A nanobody against an AsnC/Lrp ligand binding domain protein

A proline in a surface loop marks this site, flanked by valine and leucine and followed closely by a helix bearing charged side chains. The target is a transcription regulator AsnC/Lrp ligand binding domain-containing protein from Thermococci, or possibly one domain of it. Every structure here, like every gain, loss or tie, is computed rather than measured.

Target sequence: MPLGIYILKTVPGKEKEVQKKLLEEFEFDEAYVVTGQFDIIAKIFVPLTRRGFEELKERIAELEGVKEVKYLEAIV

Starting nanobody: QVQLQESGGGLVQPGGSLRLSCAASGSISSIDNMGWYRQPPGKQREWVATILSDGEIYYADSVKGRFAISRDNAKNTVYLQMNDLKPEDTAVYYCNAFVRGLFSWGQGTQVTVSS

A model of the two together, with the target as the first chain:
């Protein structure tokens, strides 16, 4: 089962709202509010192509409260 | 937009076989993958199988070796060959497609495995 890893920067104060949308609307398996350069790290196991994971990234970027999203491809 | 139409469901005895079909129409060039989910009576919908646009195929553990997913690109149709059917395979089977970052769903077809 392919794994998508996403790291996000959010509008300050929107971290929990965005986390909830990832888990509930996008059905992510895990989403964590974190400290450091990014505000959220999230994981989803789903059978998508690389293009599919990029298209999912674009949908996440459209969410209210999301300033930046990056898709990290899991090599292993 | 993509429209999905399932067919091939029905009543079959344990150990029997059925072949489900899902025809896609509309903006089909945007499809990343197509697959099958099922919803048993009174239970949550569960993933069954997916075929990616690059040809990779994934199965749920509960159906490996009994079910086979395939695609006819000329007809824009995905098939689920279901063999050695068991009563626990009784469900509404839904076709789905992942298109431009979202899932699209068909209306479902009933499969009943009963003696």
């Amino acid at each position: 089962m392919p794994l998508g890893i996403y790291i996000l920067k959010t509008v300050p104060g929107k971290e929990k709202e965005v986390q909830k949308k990832l888990l509930e609307e996008f059905e992510f398996d895990e989403a964590y509010v974190v400290t450091g350069q990014f505000d959220i790290i999230a994981k989803i196991f789903v059978p998508l192509t690389r293009r599919g994971f990029e298209e999912l990234k674009e949908r996440i970027a459209e969410l209210e409260g999301v300033k930046e999203v990056k898709y990290l491809e899991a090599i292993v | 937009q993509v429209q999905l139409q399932e067919s091939g469901g029905g009543l079959v005895q344990p150990g029997g076989s059925l072949r489900l079909s899902c025809a896609a129409s509309g903006s089909i060039s945007s499809i990343d993958n197509m697959g099958w989910y099922r919803q048993p009576p009174g239970k949550q919908r569960e993933w069954v199988a997916t075929i990616l646009s690059d040809g990779e195929i994934y199965y749920a553990d509960s159906v490996k070796g009994r079910f086979a997913i395939s695609r006819d690109n000329a007809k824009n149709t995905v098939y689920l060959q279901m063999n050695d059917l068991k009563p626990e395979d009784t469900a509404v089977y839904y076709c789905n497609a992942f298109v431009r970052g979202l899932f699209s769903w068909g209306q479902g077809t009933q499969v009943t495995v009963s003696s």

Numbering is sequential along each chain, not by an antibody scheme. Initially, binder Trp47, Thr50, Leu52 and Tyr58 surround that proline, target Pro47. In CDR1, Asp32 and Asn33 hydrogen-bond to the same loop, while CDR3 reaches the target helix from Gly52 to Arg59. Each step mutates the incumbent, the best binder so far, and its mutations are discarded unless the variant takes over.

Step 1. Leucine 102 to glutamine is predicted to be neutral. This CDR3 residue still rests against target Arg59 and adds a hydrogen bond to it, with no evident benefit. The starting design remains the incumbent.

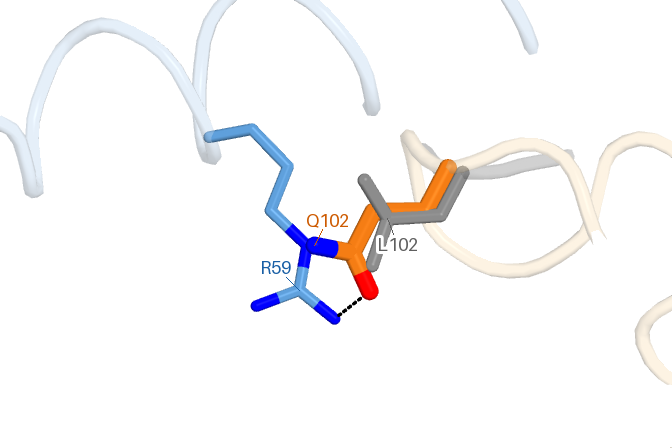
Leucine 102 to glutamine beside target Arg59, with the old side chain gray, the new one orange and the target blue. These views use one predicted model apiece and draw its polar contacts as dashes; the text follows the consensus of the predictions, so the two can differ.

Step 2. Phenylalanine 103 to tryptophan is predicted to stabilize the complex. In CDR3, phenylalanine touches target Val46, whereas the larger indole reaches both Val46 and Leu48. Broader cover of this hydrophobic patch plausibly explains the gain, and Trp103 is carried forward.

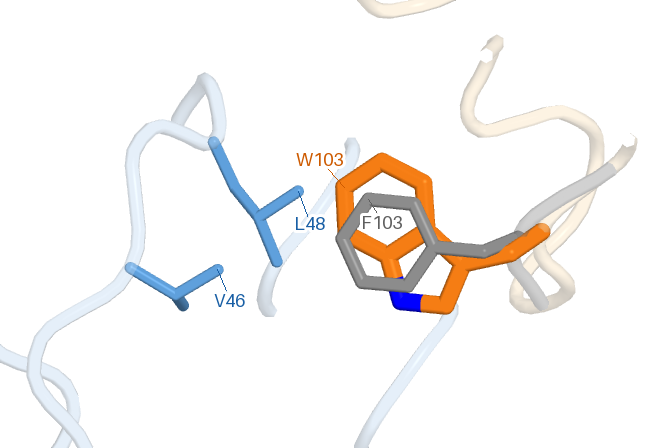
Phenylalanine 103 to tryptophan, with target Val46 and Leu48.

Step 3. Leucine 102 to glutamine, now alongside Trp103, is again computed to make no real difference. Either side chain lies against target Arg59, this time without a hydrogen bond. The incumbent keeps leucine.

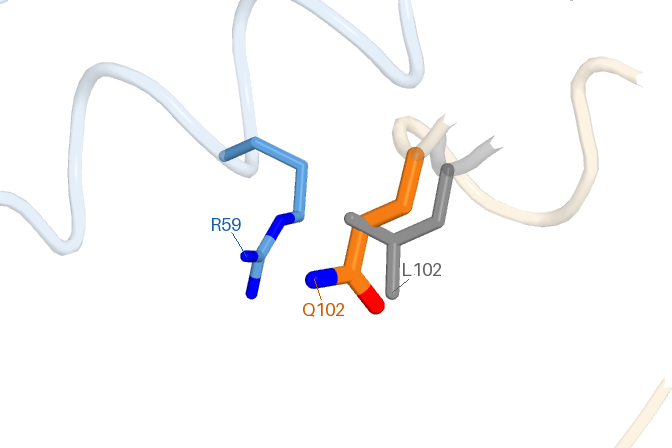
Leucine 102 to glutamine, next to target Arg59.

Step 4. Leucine 52 to isoleucine with aspartate 54 to tyrosine, both in CDR2, is computed to be strongly unfavorable. Leucine spans target Pro47, Leu48 and Thr49, but isoleucine reaches only Pro47. The tyrosine settles against Thr49, while binder Trp47 and Trp103 each lose a contact with the loop. Branching nearer the backbone may fit poorly at 52, though neither mutation is isolated.

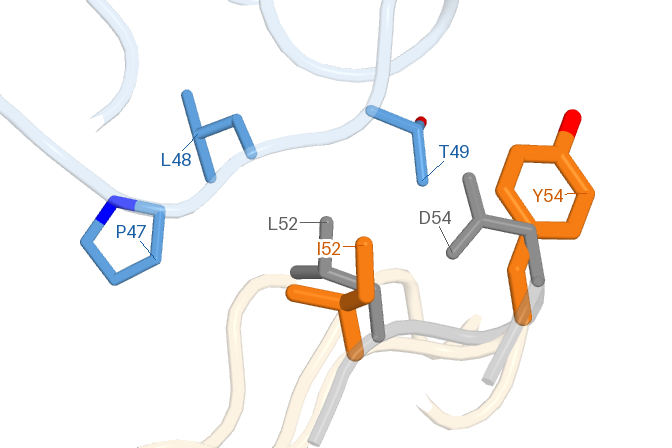
Leucine 52 to isoleucine and aspartate 54 to tyrosine, with target Pro47, Leu48 and Thr49.

Step 5. With asparagine 33 to arginine, threonine 50 to serine and valine 99 to aspartate, the nanobody is predicted to bind much more weakly. Arginine preserves the hydrogen bond to the target Pro47 backbone and lies along Val46 to Leu48. However, binder Ser50 only grazes the proline, Trp47 leaves it, and Asp99 finds no lasting partner. A looser enclosure of the proline may outweigh the added contacts.

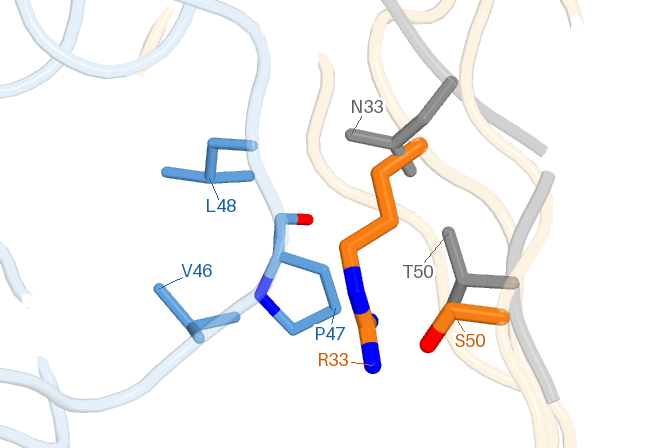
Asparagine 33 to arginine and threonine 50 to serine, with target Val46, Pro47 and Leu48.

Step 6. Asparagine 33 to phenylalanine, leucine 52 to valine and serine 53 to isoleucine are together inferior by the score. Phenylalanine trades the backbone hydrogen bond for nonpolar contact with target Val46 to Leu48, valine reaches only Pro47, and isoleucine has no steady contact. Binder Asp32 also loses its bonds to target Thr49 and approaches the like charge of Glu55, probably at a cost.

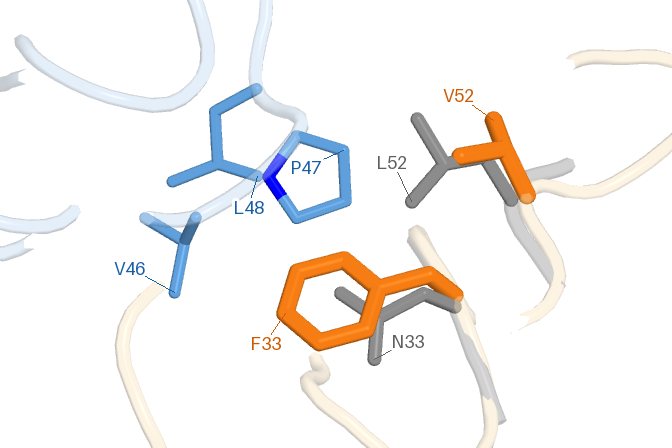
Asparagine 33 to phenylalanine and leucine 52 to valine near target Val46 to Leu48, with the old binder overlaid on the new pose.

Step 7. Phenylalanine 98 to leucine is predicted to be strongly deleterious. Both residues contact target Leu48 and Gly52 from CDR3, so the difference seems indirect. Binder Tyr58, Gly101 and Trp103 lose target Met1, Glu55 and Leu48 respectively, although Trp103 gains a hydrogen bond to the target Phe26 backbone. In this incumbent, the ring may help position its neighbors.

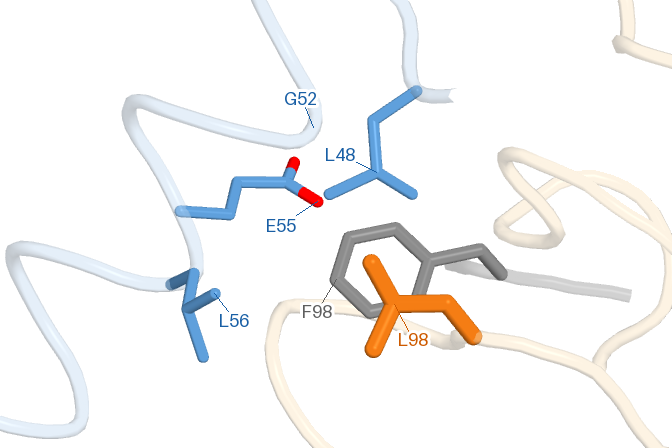
Phenylalanine 98 to leucine, among target Leu48, Gly52, Glu55 and Leu56.

Step 8. Pairing phenylalanine 98 to leucine with leucine 102 to histidine is predicted to destabilize the complex greatly. Histidine hydrogen-bonds to target Arg59, and binder Trp103 engages target Phe26. Yet Leu98 retains only target Leu48, and the CDR3 backbone loses its bonds to Glu55, suggesting a poorer seat on the helix.

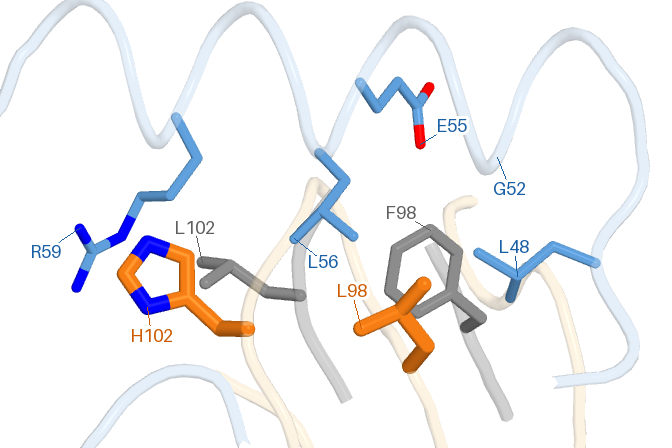
Phenylalanine 98 to leucine and leucine 102 to histidine, with target Leu48, Gly52, Glu55 and Arg59.

Step 9. Phenylalanine 98 to valine with leucine 102 to alanine is computed to be unfavorable. Alanine still meets target Arg59, but valine falls short of Gly52, and CDR3 gives up backbone hydrogen bonds to target Arg59 and Glu55. Valine may be too short to bridge loop and helix.

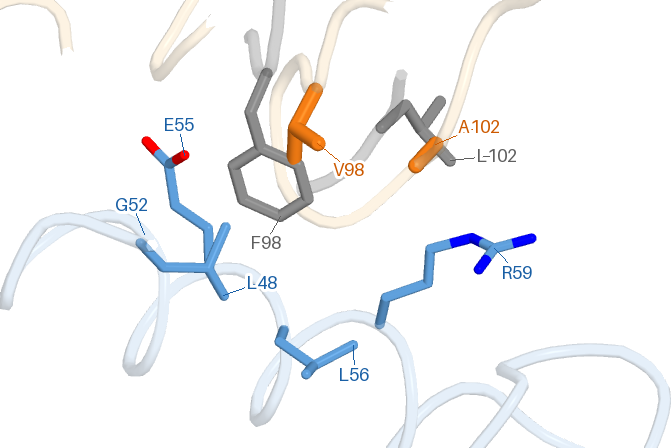
Phenylalanine 98 to valine and leucine 102 to alanine, with target Leu48, Gly52, Glu55 and Arg59.

Step 10. Aspartate 32 to phenylalanine with valine 99 to asparagine is far inferior by the score. Aspartate hydrogen-bonds to the side chain of target Thr49 and the backbones of Thr49 and Gly52, which a phenyl ring cannot do. Neither new residue holds a contact. Since valine 99 was only marginally involved, losing the aspartate is the likelier cause.

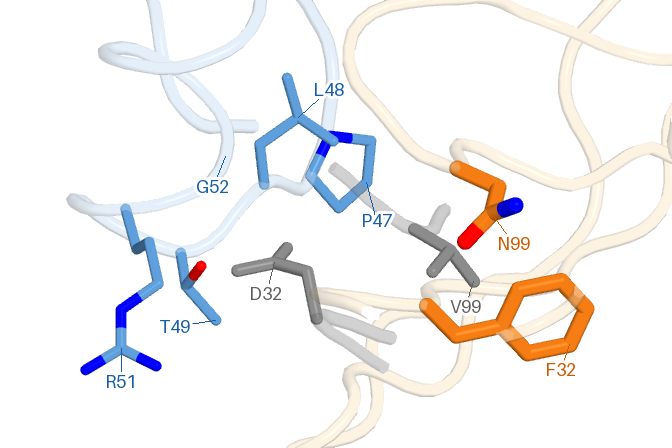
Aspartate 32 to phenylalanine and valine 99 to asparagine, with target Thr49, Arg51 and Gly52.

Step 11. Asparagine 33 to methionine, tyrosine 58 to tryptophan and phenylalanine 98 to leucine are together predicted to be beneficial. Methionine exchanges the hydrogen bond to target Pro47 for packing against Leu48, while Trp58 covers target Pro2 and Pro47. Leu98 keeps target Leu48 and Gly52, and binder Trp103 shifts from Leu48 to target Phe26. Leucine 98 fared badly alone, so its companions apparently compensate, perhaps through hydrophobic packing around the loop. All three join the incumbent.

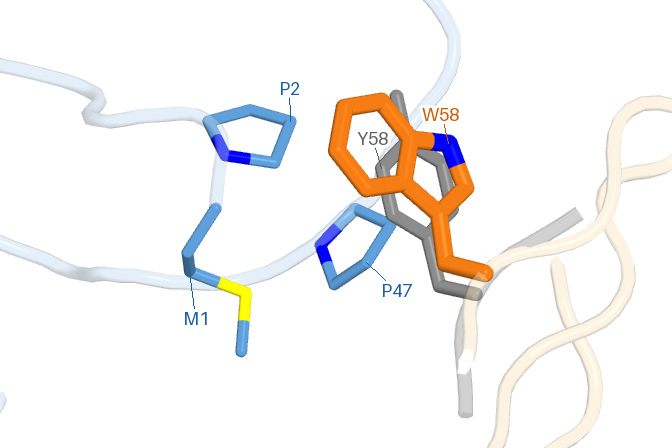
Tyrosine 58 to tryptophan, with target Met1, Pro2 and Pro47.

Step 12. After serine 30 to glycine and aspartate 54 to serine, the design is predicted to bind more tightly. Both positions are peripheral before and after, with 30 brushing target Glu55 and 54 brushing Thr49. The contacts do not explain the gain. Both mutations are kept.

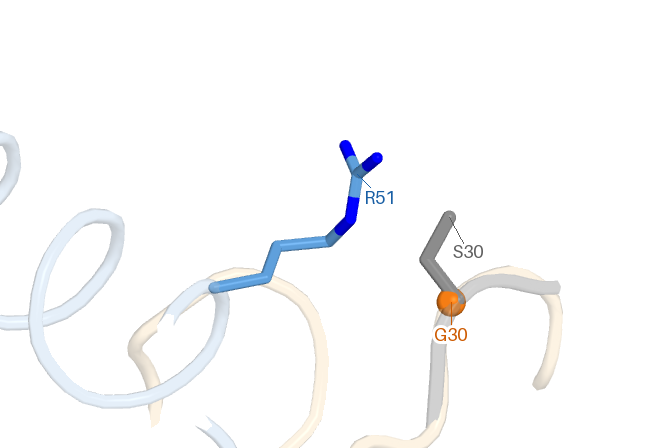
Serine 30 to glycine, near target Arg51.

Step 13. Leucine 98 to valine with arginine 100 to glycine is predicted to be deleterious. Valine again misses target Gly52. Glycine removes a positive charge close to target Arg59, but the backbone hydrogen bond to that residue goes too. The losses appear to outweigh any relief of repulsion.

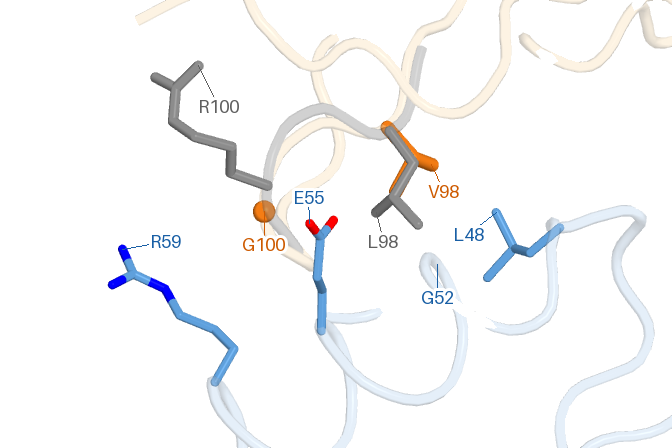
Arginine 100 to glycine and leucine 98 to valine, with target Leu48, Gly52, Glu55 and Arg59.

Step 14. Aspartate 32 to alanine with leucine 52 to tyrosine is computed to be highly unfavorable. The variant cannot be placed reliably on the target, so its contacts are unknown. Alanine cannot reproduce the aspartate's bonds to target Thr49 and Gly52, and tyrosine may crowd the loop where leucine fitted.

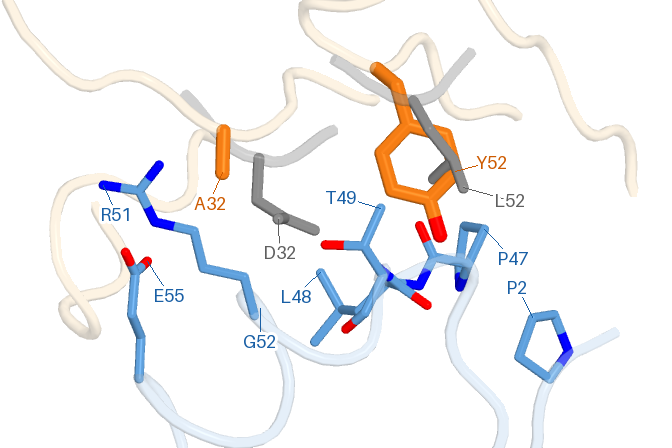
Leucine 52 to tyrosine and aspartate 32 to alanine, with target Pro47 to Thr49 and Gly52.

Step 15. Leucine 52 to methionine, serine 54 to glycine and arginine 100 to threonine are predicted to destabilize the complex severely. The old residues supplied packing along target Pro47 to Thr49 and a backbone bond to Arg59. No dependable arrangement emerges for their replacements, leaving the cause unresolved.

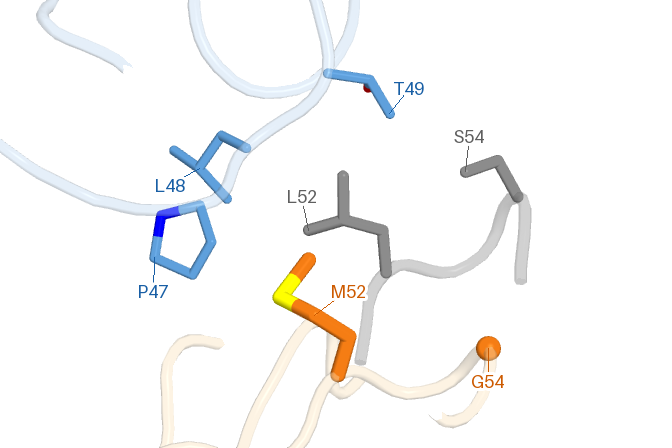
Leucine 52 to methionine and serine 54 to glycine, with target Pro47, Leu48 and Thr49.

Step 16. A variant with leucine 52 to valine, serine 53 to threonine and glycine 101 to aspartate is predicted to bind far more weakly. Its position on the target is uncertain. Valine may shorten the reach along the loop, and aspartate puts bulk and negative charge where glycine skimmed target Phe26, Glu55, Leu56 and Arg59.

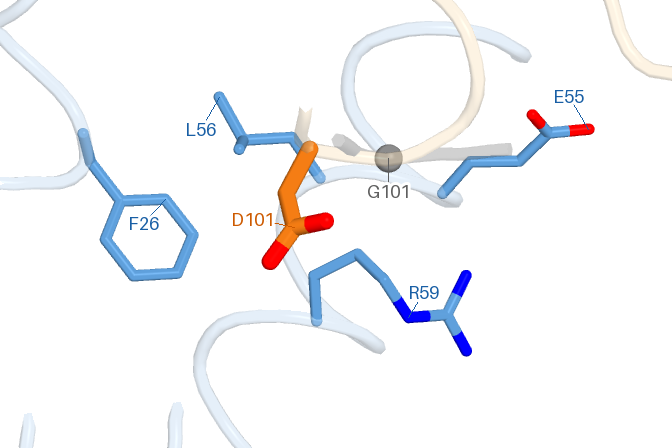
Glycine 101 to aspartate, among target Phe26, Glu55, Leu56 and Arg59.

Step 17. Aspartate 32 to threonine, arginine 100 to lysine and leucine 102 to proline are greatly inferior by the score. Again the modelled complex is too uncertain to give contacts. Threonine lacks the carboxylate that engaged target Thr49 and Gly52, and proline could distort CDR3 where it met Arg59.

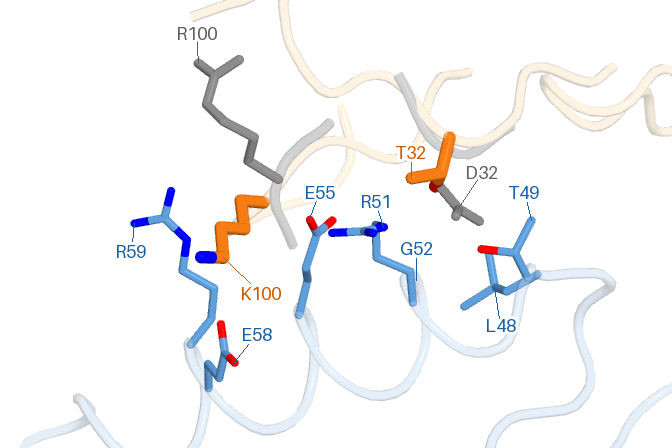
Aspartate 32 to threonine and arginine 100 to lysine near target Thr49, Gly52 and Arg59, with the variant overlaid on the earlier pose.

Step 18. Tryptophan 58 to tyrosine, leucine 98 to isoleucine and tryptophan 103 to phenylalanine are computed to be very unfavorable. Tyrosine loses target Met1, and isoleucine loses target Gly52. Phenylalanine touches target Glu27 and Ile44 but gives up Val46 and Phe26, including the backbone hydrogen bond. Binder Met33 also leaves target Leu48, so the cost is probably shared.

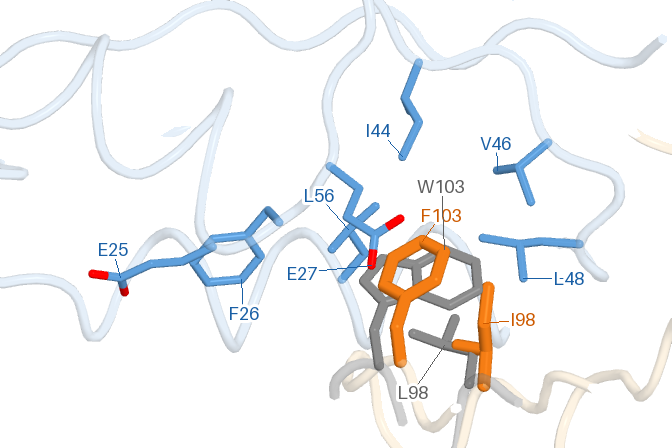
Tryptophan 103 to phenylalanine and leucine 98 to isoleucine, with target Phe26, Glu27, Ile44, Val46 and Leu48.

The best design is the incumbent from step 12, carrying Gly30, Met33, Ser54, Trp58, Leu98 and Trp103. It is far superior to the start by the score, and its interface is predicted with confidence.

Final sequence: QVQLQESGGGLVQPGGSLRLSCAASGSISGIDMMGWYRQPPGKQREWVATILSSGEIWYADSVKGRFAISRDNAKNTVYLQMNDLKPEDTAVYYCNALVRGLWSWGQGTQVTVSS

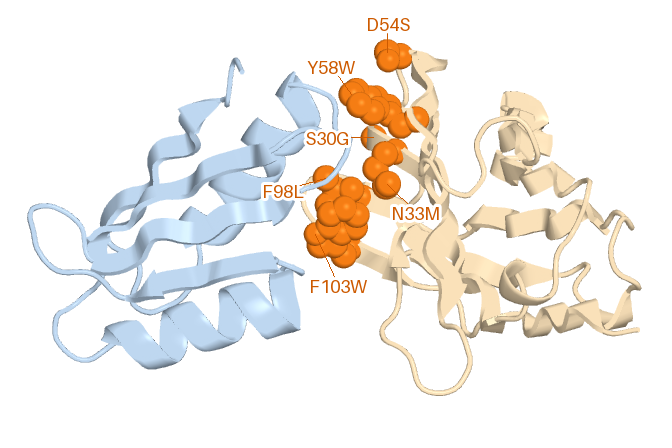
The final complex, with the target pale blue, the binder pale orange and side chains that differ from the start as orange spheres.

The predictions favor a hydrophobic enclosure of target Val46 to Leu48 beside a polar anchor. That anchor is binder Asp32, bonded to target Thr49 and Gly52. Binder Trp47, Thr50, Leu52 and Trp58 surround the proline, while Met33 and Leu98 cover target Leu48. Tryptophan at 103 is the only mutation favorable in isolation, and it ends up spanning target Phe26, Glu27 and Val46. Nearby, framework Arg45 forms a salt bridge with target Glu27, and framework Trp105 hydrogen-bonds to it.

At binder position 98, the predictions favor a side chain that reaches both loop and helix, with leucine succeeding only alongside Met33 and Trp58. Position 102 accepts leucine or glutamine, and Gly30 and Ser54 help as a pair for unclear reasons. The changes to avoid are replacing Asp32 or Leu52, placing valine or isoleucine at 98, and losing the CDR3 backbone bond to target Arg59, although each of these warnings rests on mutations made in combination.